The target is an archaeal chorismate mutase.

Target sequence: MSLKSVREKIQKIDDQIIRLIAQRTDLAEDVLVAKKKEGTGINDEGQREVVLKRMAEAATECNLDAGAVKQLYEILIGMNIERQRELSGRGKLQQAKDPQQNSKEFQRSVN

Starting minibinder sequence: NLDEEALKMFTDPKQRRIARIGISLKRYKRELGEMMTVDEALQHLLNLAAEKGVTIDEGKLRRFVEIVFNQ

Folding the sequences together gives this model.
Amino acid sequence: MSLKSVREKIQKIDDQIIRLIAQRTDLAEDVLVAKKKEGTGINDEGQREVVLKRMAEAATECNLDAGAVKQLYEILIGMNIERQRELSGRGKLQQAKDPQQNSKEFQRSVN
Amino acid sequence: NLDEEALKMFTDPKQRRIARIGISLKRYKRELGEMMTVDEALQHLLNLAAEKGVTIDEGKLRRFVEIVFNQ
Repeated sequence: MSLKSVREKIQKIDDQIIRLIAQRTDLAEDVLVAKKKEGTGINDEGQREVVLKRMAEAATECNLDAGAVKQLYEILIGMNIERQRELSGRGKLQQAKDPQQNSKEFQRSVN
Repeated sequence: NLDEEALKMFTDPKQRRIARIGISLKRYKRELGEMMTVDEALQHLLNLAAEKGVTIDEGKLRRFVEIVFNQ
């Protein structure tokens, strides 16, 4: 197999990866709707930990570096949270109303 | 689909992303059973664009929001 042929196969895989990332991120609105309808006190930090643990285990099963996969999923979770903030209009406006509290908890406020 | 066709008003990827959030915002509000006016949607997207450092023509964005939210 030539280097050009391998690069073309990688490109096709990358096209699939980016579409799946977009689909995953688009579920942020469904997450917001579900949270509102359920009125749940489910801790977003707890759900973040569940996802990271599951994906670190899945990485090992697939012969991937668990630390690298964890970093990848930290980014993906952050993209989902940012999309939720973009739709709700909260976060930065709420943080401006309580600047000291926001300074300490800004990174974790919308998980 | 009229929403996806309207996105073609924006060729700049950063502007198109702001506009696409408008389509998602419509769906989100509809799923909640909440109404959002054109002016409310426009202001939401203008605030988001400013926050993201994206320059976007307000008149063009209003026309987009009118297409998407007046369906």

The structures and shifts in binding described here are all computed, not measured.

The first design changes the binder by p.Arg27Glu/p.Leu32Met/p.Glu51Ile/p.Lys52Arg, and predicted affinity decreases sharply. In the starting binder, Arg27 and Leu32 of helix 2 meet target Glu29 and Val33/Lys36 respectively, while Glu51 and Lys52 of helix 3 form salt bridges to target Arg85 and Glu82/Glu86. The variant cannot be placed reliably. Repulsion between the new Glu27 and target Glu29 is a plausible cause, though it is not isolated. The starting sequence remains the current lead.

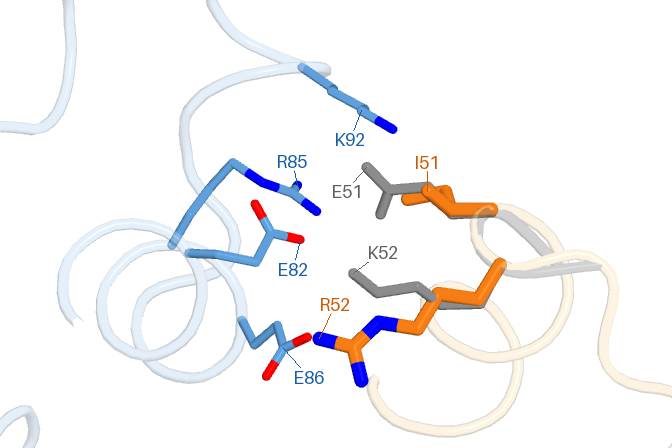
Changes p.Lys52Arg/p.Glu51Ile overlaid on the earlier pose near target Glu82, Arg85 and Glu86, with old side chains gray, new ones orange and target residues blue. In every panel, a dashed line is a polar contact in that particular model; the discussion ignores those that don't recur across predictions.

With p.Lys14Glu/p.Glu31Arg, predicted affinity increases. Both positions are in helix 2, but residue 14 makes no lasting contact in either form. Glu31 only grazes target Val33 and Lys37, whereas Arg31 lies against target Glu29 and Val33 and forms salt bridges with Glu29 and Asp30. Binder Ile21 also gains packing against target Glu86. A long, positive side chain over this acidic patch probably explains the gain. Both changes pass into the current lead.

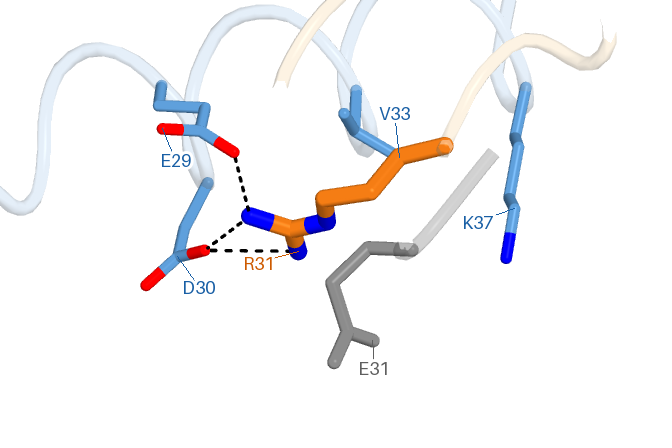
Change p.Glu31Arg beside target Glu29, Asp30, Val33 and Lys37.

The pair p.Arg27Ile/p.Lys29Tyr is computed to be unfavorable. Ile27 cannot keep the salt bridge to target Glu29 and scarcely reaches it. Tyr29, replacing a lysine with no stable contact, rests on target Arg90, and the binder shifts, with its Glu34, Met35 and Glu40 also engaging that arginine. These additions apparently fail to repay the lost bridge and the lost packing of binder Ile21 on target Arg83 and of binder Tyr28 and Arg31 on target Glu29.

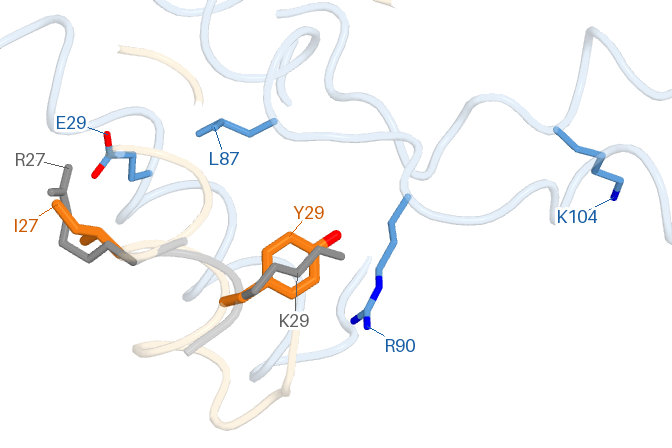
Changes p.Arg27Ile/p.Lys29Tyr with target Glu29, Leu87 and Arg90.

For p.Ser24Thr/p.Arg27Leu/p.Lys29Ala/p.Glu34Leu, the predicted effect is strongly negative. In the current lead, Ser24 brushes target Glu29 and Leu87, and binder Lys29 and Glu34 have no steady partners. The clearest sacrifice is again the charge that Arg27 offers target Glu29, but without a dependable model of the complex its role is an inference.

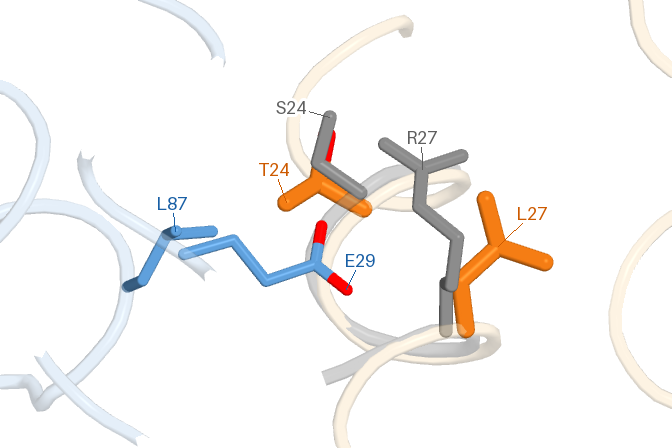
Changes p.Ser24Thr/p.Arg27Leu superimposed on the earlier pose, with target Glu29 and Leu87.

The design p.Ile21Tyr/p.Glu51Gln is expected to reduce affinity greatly. Ile21 in helix 2 normally sits against target Arg83 and Glu86, and Glu51 pairs with target Arg85. A tyrosine ring may be too bulky for the first site, and glutamine removes the charge from the second. No trustworthy pose emerges to show which matters more.

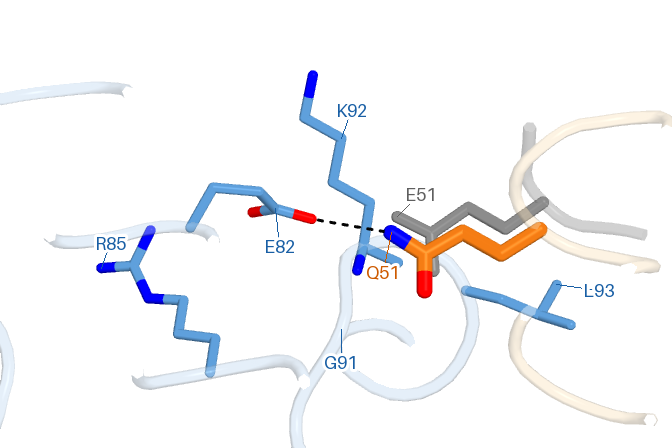
Change p.Glu51Gln near target Glu82, Arg85 and Leu93.

Predicted affinity decreases steeply with p.Asn47Val/p.Lys52Pro, both in helix 3. Asn47 has no regular partner, but Lys52 bridges target Glu82 and Glu86. Proline removes that charge and, lacking a backbone amide hydrogen, tends to disrupt a helix. Either effect could explain why the binder finds no well-defined position.

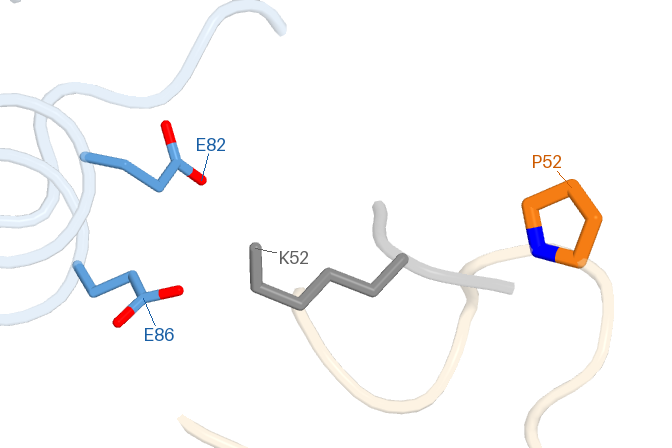
Change p.Lys52Pro set on the earlier pose, facing target Glu82 and Glu86.

The combination p.Leu2Lys/p.Ser24Glu/p.Tyr28Leu/p.Gly59Asp is computed to be highly unfavorable. Binder positions 2 and 59, in helices 1 and 4, stay out of steady contact. Tyr28 in helix 2 covers target Glu29, Leu32, Val33 and Leu87, while the smaller leucine keeps only Glu29 and Leu32. Glu24 gains a salt bridge to target Arg83, yet binder Ile21 loses its packing there and Arg27 lets go of target Glu29. The new charge pair seems a poor trade for so much disturbed packing.

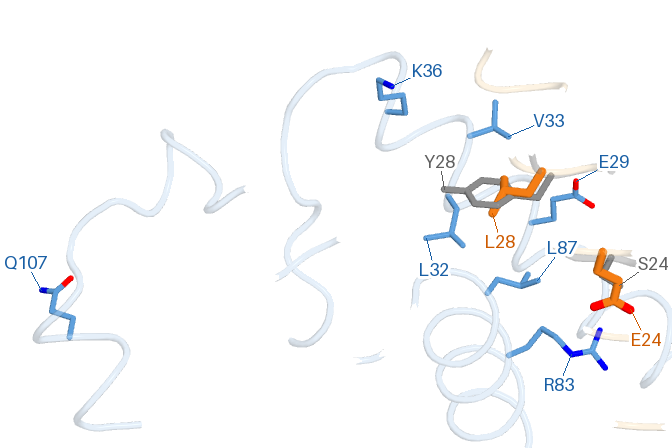
Changes p.Tyr28Leu/p.Ser24Glu among target Glu29, Leu32, Val33, Arg83 and Leu87.

With p.Arg27Tyr/p.Tyr28Phe, the predicted effect is large and negative. Phe28 retains the ring that lies on the target's hydrophobic patch but drops the hydroxyl, and Tyr27 has no charge to offer target Glu29. The binding geometry is uncertain, and because Arg27 goes at the same time, this does not show that the hydroxyl is needed.

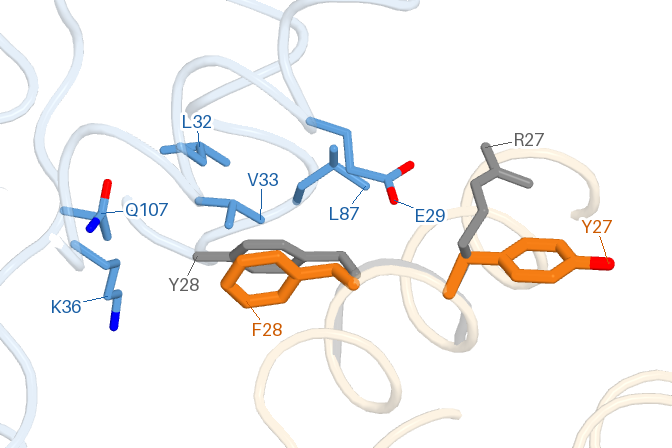
Changes p.Tyr28Phe/p.Arg27Tyr mapped onto the earlier pose, with target Glu29, Leu32, Val33 and Leu87.

Next comes p.Ile21Val/p.Glu51Asp, for which predicted affinity decreases. Each change keeps the chemistry and removes one carbon. Val21 only skims target Glu86 and Leu87, where isoleucine rests against Arg83 and Glu86. Asp51 gives up target Arg85 for a glancing contact with Leu93. Reach appears to matter at one or both positions.

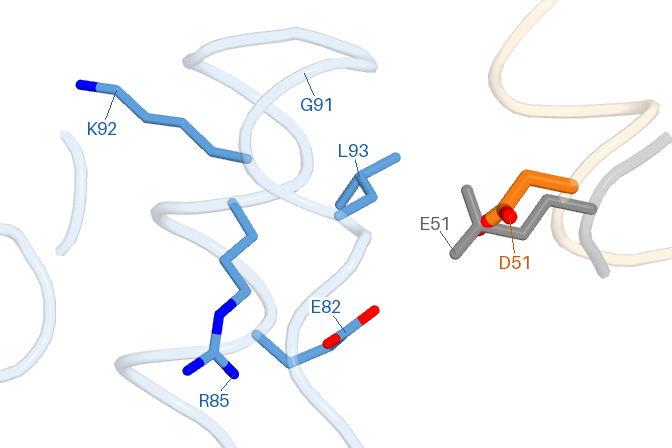
Change p.Glu51Asp with target Glu82, Arg85 and Leu93.

The set p.Arg17Thr/p.Arg27Asp/p.Leu32Phe/p.Glu51Asp is expected to reduce affinity severely. It replaces the binder's salt-bridge partners for target Glu86 (Arg17, in helix 2), Glu29 (Arg27) and Arg85 (Glu51), and enlarges the side chain facing target Val33 and Lys36. The new contacts cannot be assigned, but losing arginines opposite an acidic surface is a likely burden.

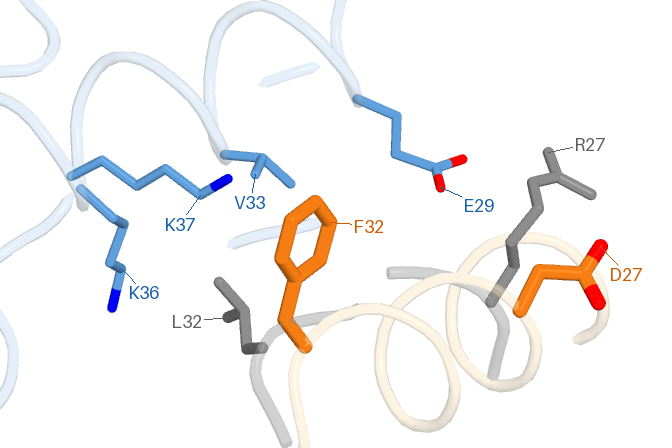
Changes p.Leu32Phe/p.Arg27Asp overlaid on the earlier pose near target Glu29, Val33 and Lys36.

The pair p.Asp3Asn/p.Ser24Gln is expected to enhance affinity. Residue 3, in helix 1, has no persistent contact before or after. Where Ser24 hardly reaches the target, Gln24 hydrogen-bonds to the backbone of target Asp26 and to Glu29 and Arg83, and packs against Glu29 and Leu87. Its longer, neutral side chain can both donate and accept hydrogen bonds, which suits a site of mixed charge and probably accounts for the improvement. This design becomes the current lead.

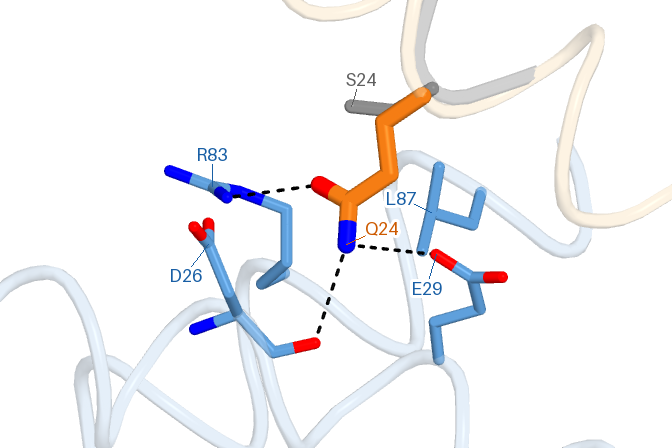
Change p.Ser24Gln among target Asp26, Glu29, Arg83 and Leu87.

For p.Gln24Arg/p.Tyr28Pro, predicted affinity decreases by a wide margin. No credible complex is obtained, so the explanation rests on chemistry. Arg24 would replace glutamine's hydrogen-bonding amide with a positive charge near target Arg83. Pro28 would take the ring off target Leu32, Val33 and Leu87 and could kink helix 2.

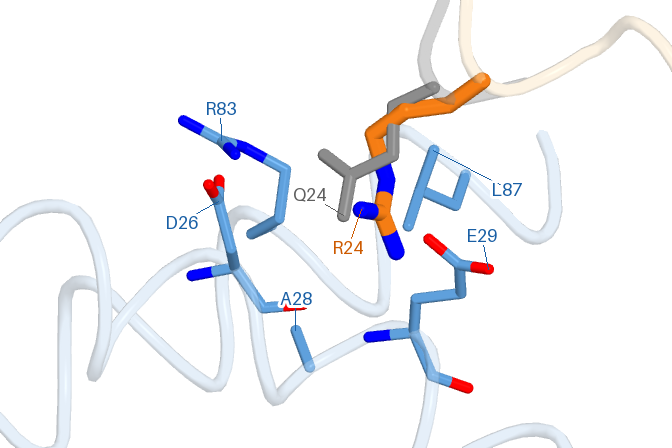
Change p.Gln24Arg placed on the earlier pose, with target Asp26, Glu29, Arg83 and Leu87.

The predicted effect of p.Leu32Ile/p.Thr55Asp is essentially neutral. Isoleucine meets target Val33 and Lys36 as leucine does, and loop residue 55 has no steady partner either way. Binder Glu51 also ends up near the like-charged target Glu82. Position 32 seems to accept either aliphatic isomer, and the current lead is unchanged.

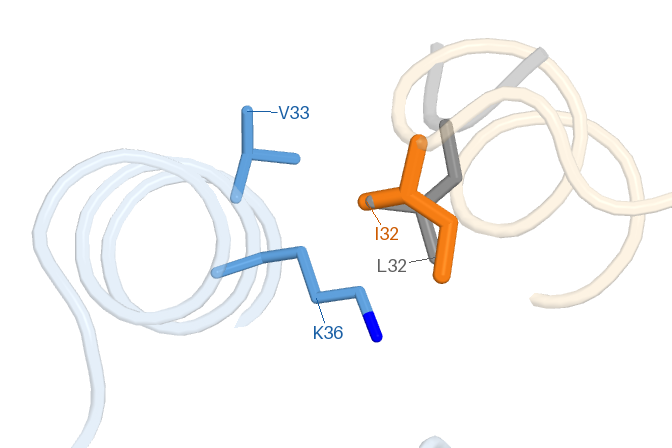
Change p.Leu32Ile against target Val33 and Lys36.

In helix 3, p.His44Asn/p.Glu51Asp is computed to be unfavorable. His44 hydrogen-bonds to the backbone of target Glu86, whereas the shorter asparagine merely grazes Glu86 and Gly89. Asp51 loses the bridge to target Arg85 and sits close to the acidic Glu82. The missing hydrogen bond and the repulsion may both contribute.

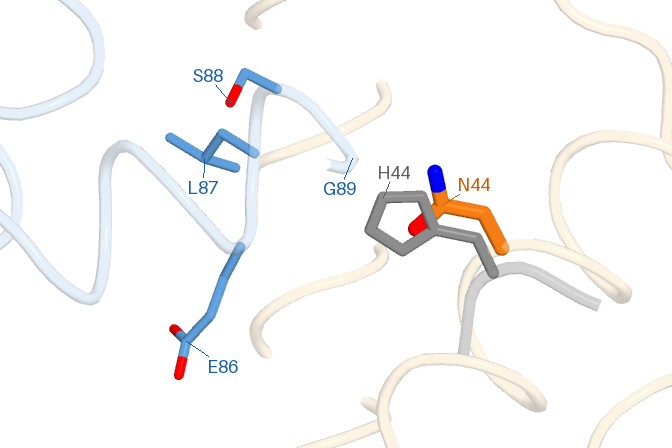
Change p.His44Asn beside target Glu86, Leu87, Ser88 and Gly89.

With p.Arg27Ile/p.Glu51Leu, the predicted effect is negative. Ile27 still packs against target Glu29 but forms no salt bridge, and Leu51 exchanges target Arg85 for a faint touch on Gln94. This suggests that packing alone cannot replace the charge at binder position 27, although the second change clouds the comparison.

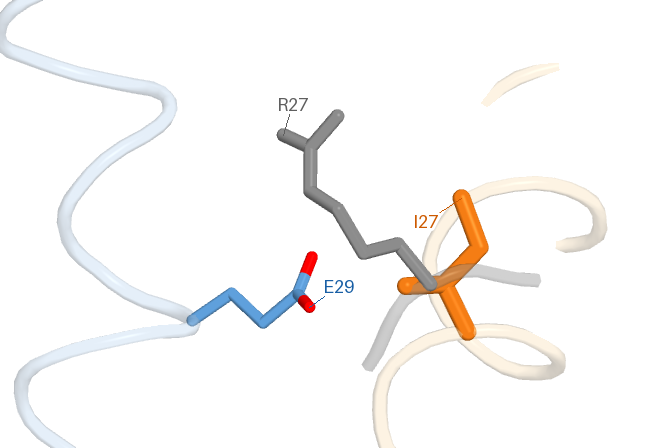
Change p.Arg27Ile next to target Glu29.

The design p.Gln24Phe/p.Tyr28Arg/p.Arg31Trp/p.Glu34Ala is computed to be very unfavorable. It removes Gln24's hydrogen bonds and Arg31's bridges to target Glu29 and Asp30, and puts a charge where Tyr28 covers mostly nonpolar surface. Glu34, in a loop, has only slight contact with target Lys36 to lose. The variant's placement is unresolved, plausibly because helix 2 no longer matches the polar and nonpolar pattern opposite it.

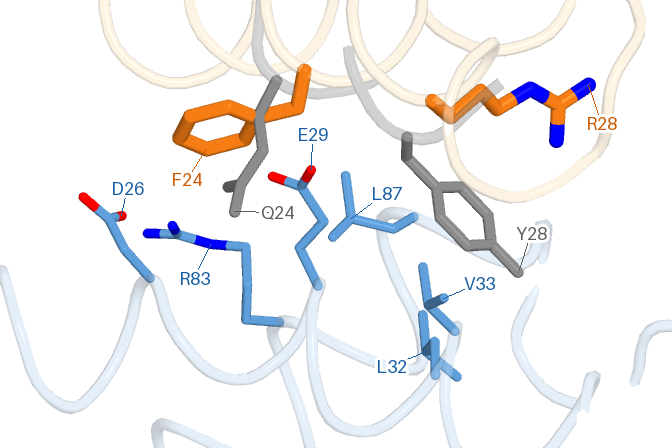
Changes p.Gln24Phe/p.Tyr28Arg superimposed on the earlier pose, with target Asp26, Glu29, Val33, Arg83 and Leu87.

Predicted affinity decreases greatly with p.Ile21Asp/p.Glu51Gln. Asp21 keeps isoleucine's packing on target Arg83 and adds a salt bridge, but brings its charge close to target Glu86. Gln51 hydrogen-bonds to the backbone of target Gly91 and Lys92 instead of pairing with Arg85. Meanwhile binder Arg17 loses its bridge to target Glu86, and Gln24 its bond to target Asp26. An acid at position 21 may therefore unsettle more than it adds.

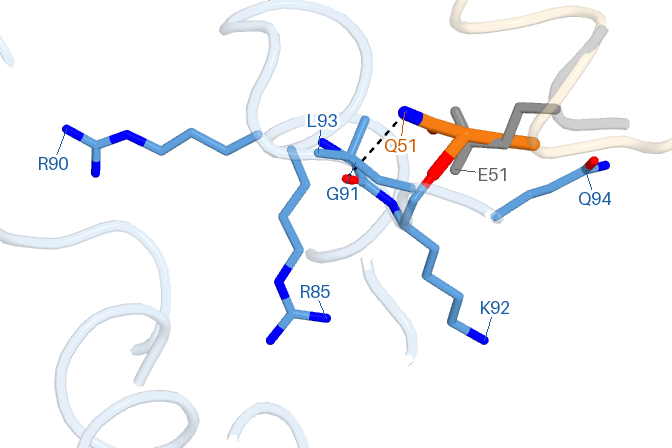
Change p.Glu51Gln near target Arg85, Gly91 and Lys92.

The combination p.Arg17Lys/p.Glu34Leu/p.Leu48Gln/p.Glu51Gln has a strongly negative predicted effect. Lys17 keeps the charge but not arginine's bridge to target Glu86, and Leu34 has no stable contact. In helix 3, Gln48 lies against target Glu86 as leucine does, while Gln51 moves to target Leu93. The binder shifts, costing Ile21 its packing on target Arg83 and Gln24 its bonds to target Asp26 and Glu29. That disruption may explain the result, but it cannot be traced to one change.

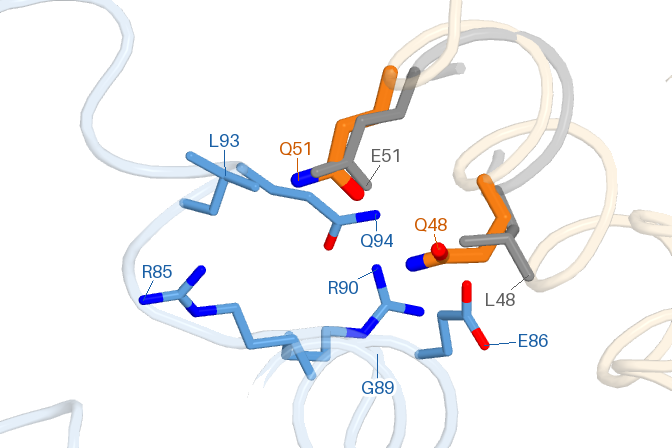
Changes p.Glu51Gln/p.Leu48Gln with target Arg85, Glu86 and Leu93.

The set p.Thr11Ser/p.Leu32Ile/p.Met35Pro/p.Thr55Asp is computed to be favorable and becomes the current lead. Ile32 preserves the packing on target Val33 and Lys36, and the other three positions lie in loops without lasting contacts. Binder Glu51 loses its bridge to target Arg85, while Lys52 is no longer near that like charge. The contacts do not clearly explain the gain. Since p.Leu32Ile/p.Thr55Asp alone is neutral, Ser11 or Pro35 is implicated, perhaps through proline stiffening the loop after helix 2.

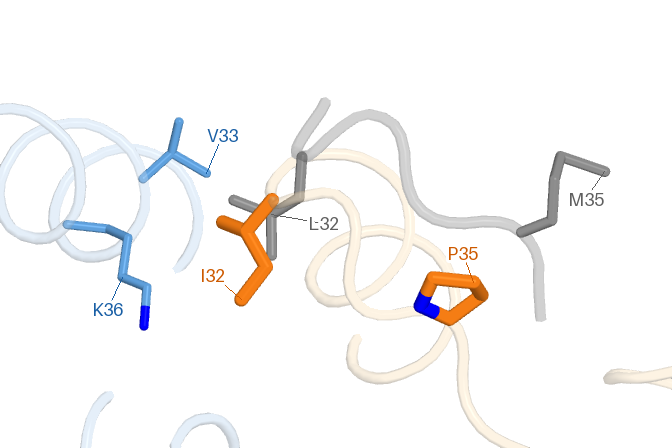
Changes p.Leu32Ile/p.Met35Pro beside target Val33 and Lys36.

This design is the best overall, with predicted affinity far above the start and a confidently modelled interface. It carries p.Asp3Asn/p.Thr11Ser/p.Lys14Glu/p.Ser24Gln/p.Glu31Arg/p.Leu32Ile/p.Met35Pro/p.Thr55Asp.

Final sequence: NLNEEALKMFSDPEQRRIARIGIQLKRYKRRIGEPMTVDEALQHLLNLAAEKGVDIDEGKLRRFVEIVFNQ

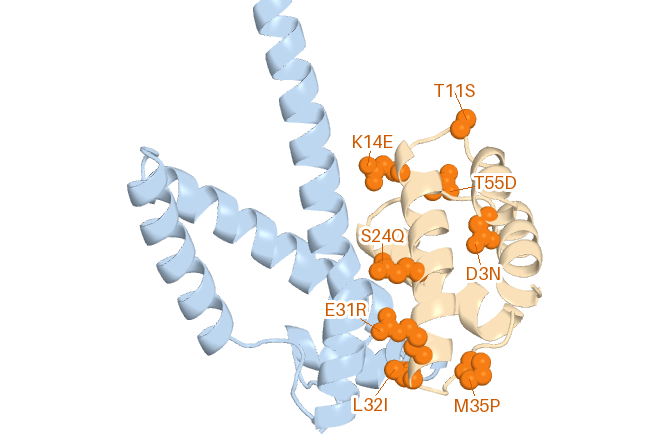
The whole final complex, with the target pale blue, the binder pale orange and side chains that differ from the start as orange spheres.

Against this target, the predictions favor a binder whose helix 2 combines positive charge with close packing. Arg27 and Arg31 answer the acidic patch of target Glu29 and Asp30, and Gln24 links target Asp26, Glu29 and Arg83 through a neutral amide. Tyr28 spreads a large ring over target Leu32, Val33 and Leu87. Around it sit aliphatic side chains: Ile21 on target Arg83 and Glu86, Leu25 on target Leu87, and leucine or isoleucine at position 32 on target Val33 and Lys36. In the following loop, Glu34 pairs with that same lysine. A second anchor surrounds target Glu86, which takes salt bridges from binder Arg17 and Lys52, a backbone hydrogen bond from His44 and packing from Leu48, with Lys52 also reaching target Glu82. Glu51 is retained, although the best design does without its salt bridge.

The predictions disfavor designs that remove or reverse those positive charges, shorten the side chains at binder positions 21, 28 or 44, put a ring or an acid at 21, or place proline within an interface helix rather than a loop. New contacts that displace established ones also fare poorly. Because every design combines changes, these preferences are better supported as a pattern than for any single residue.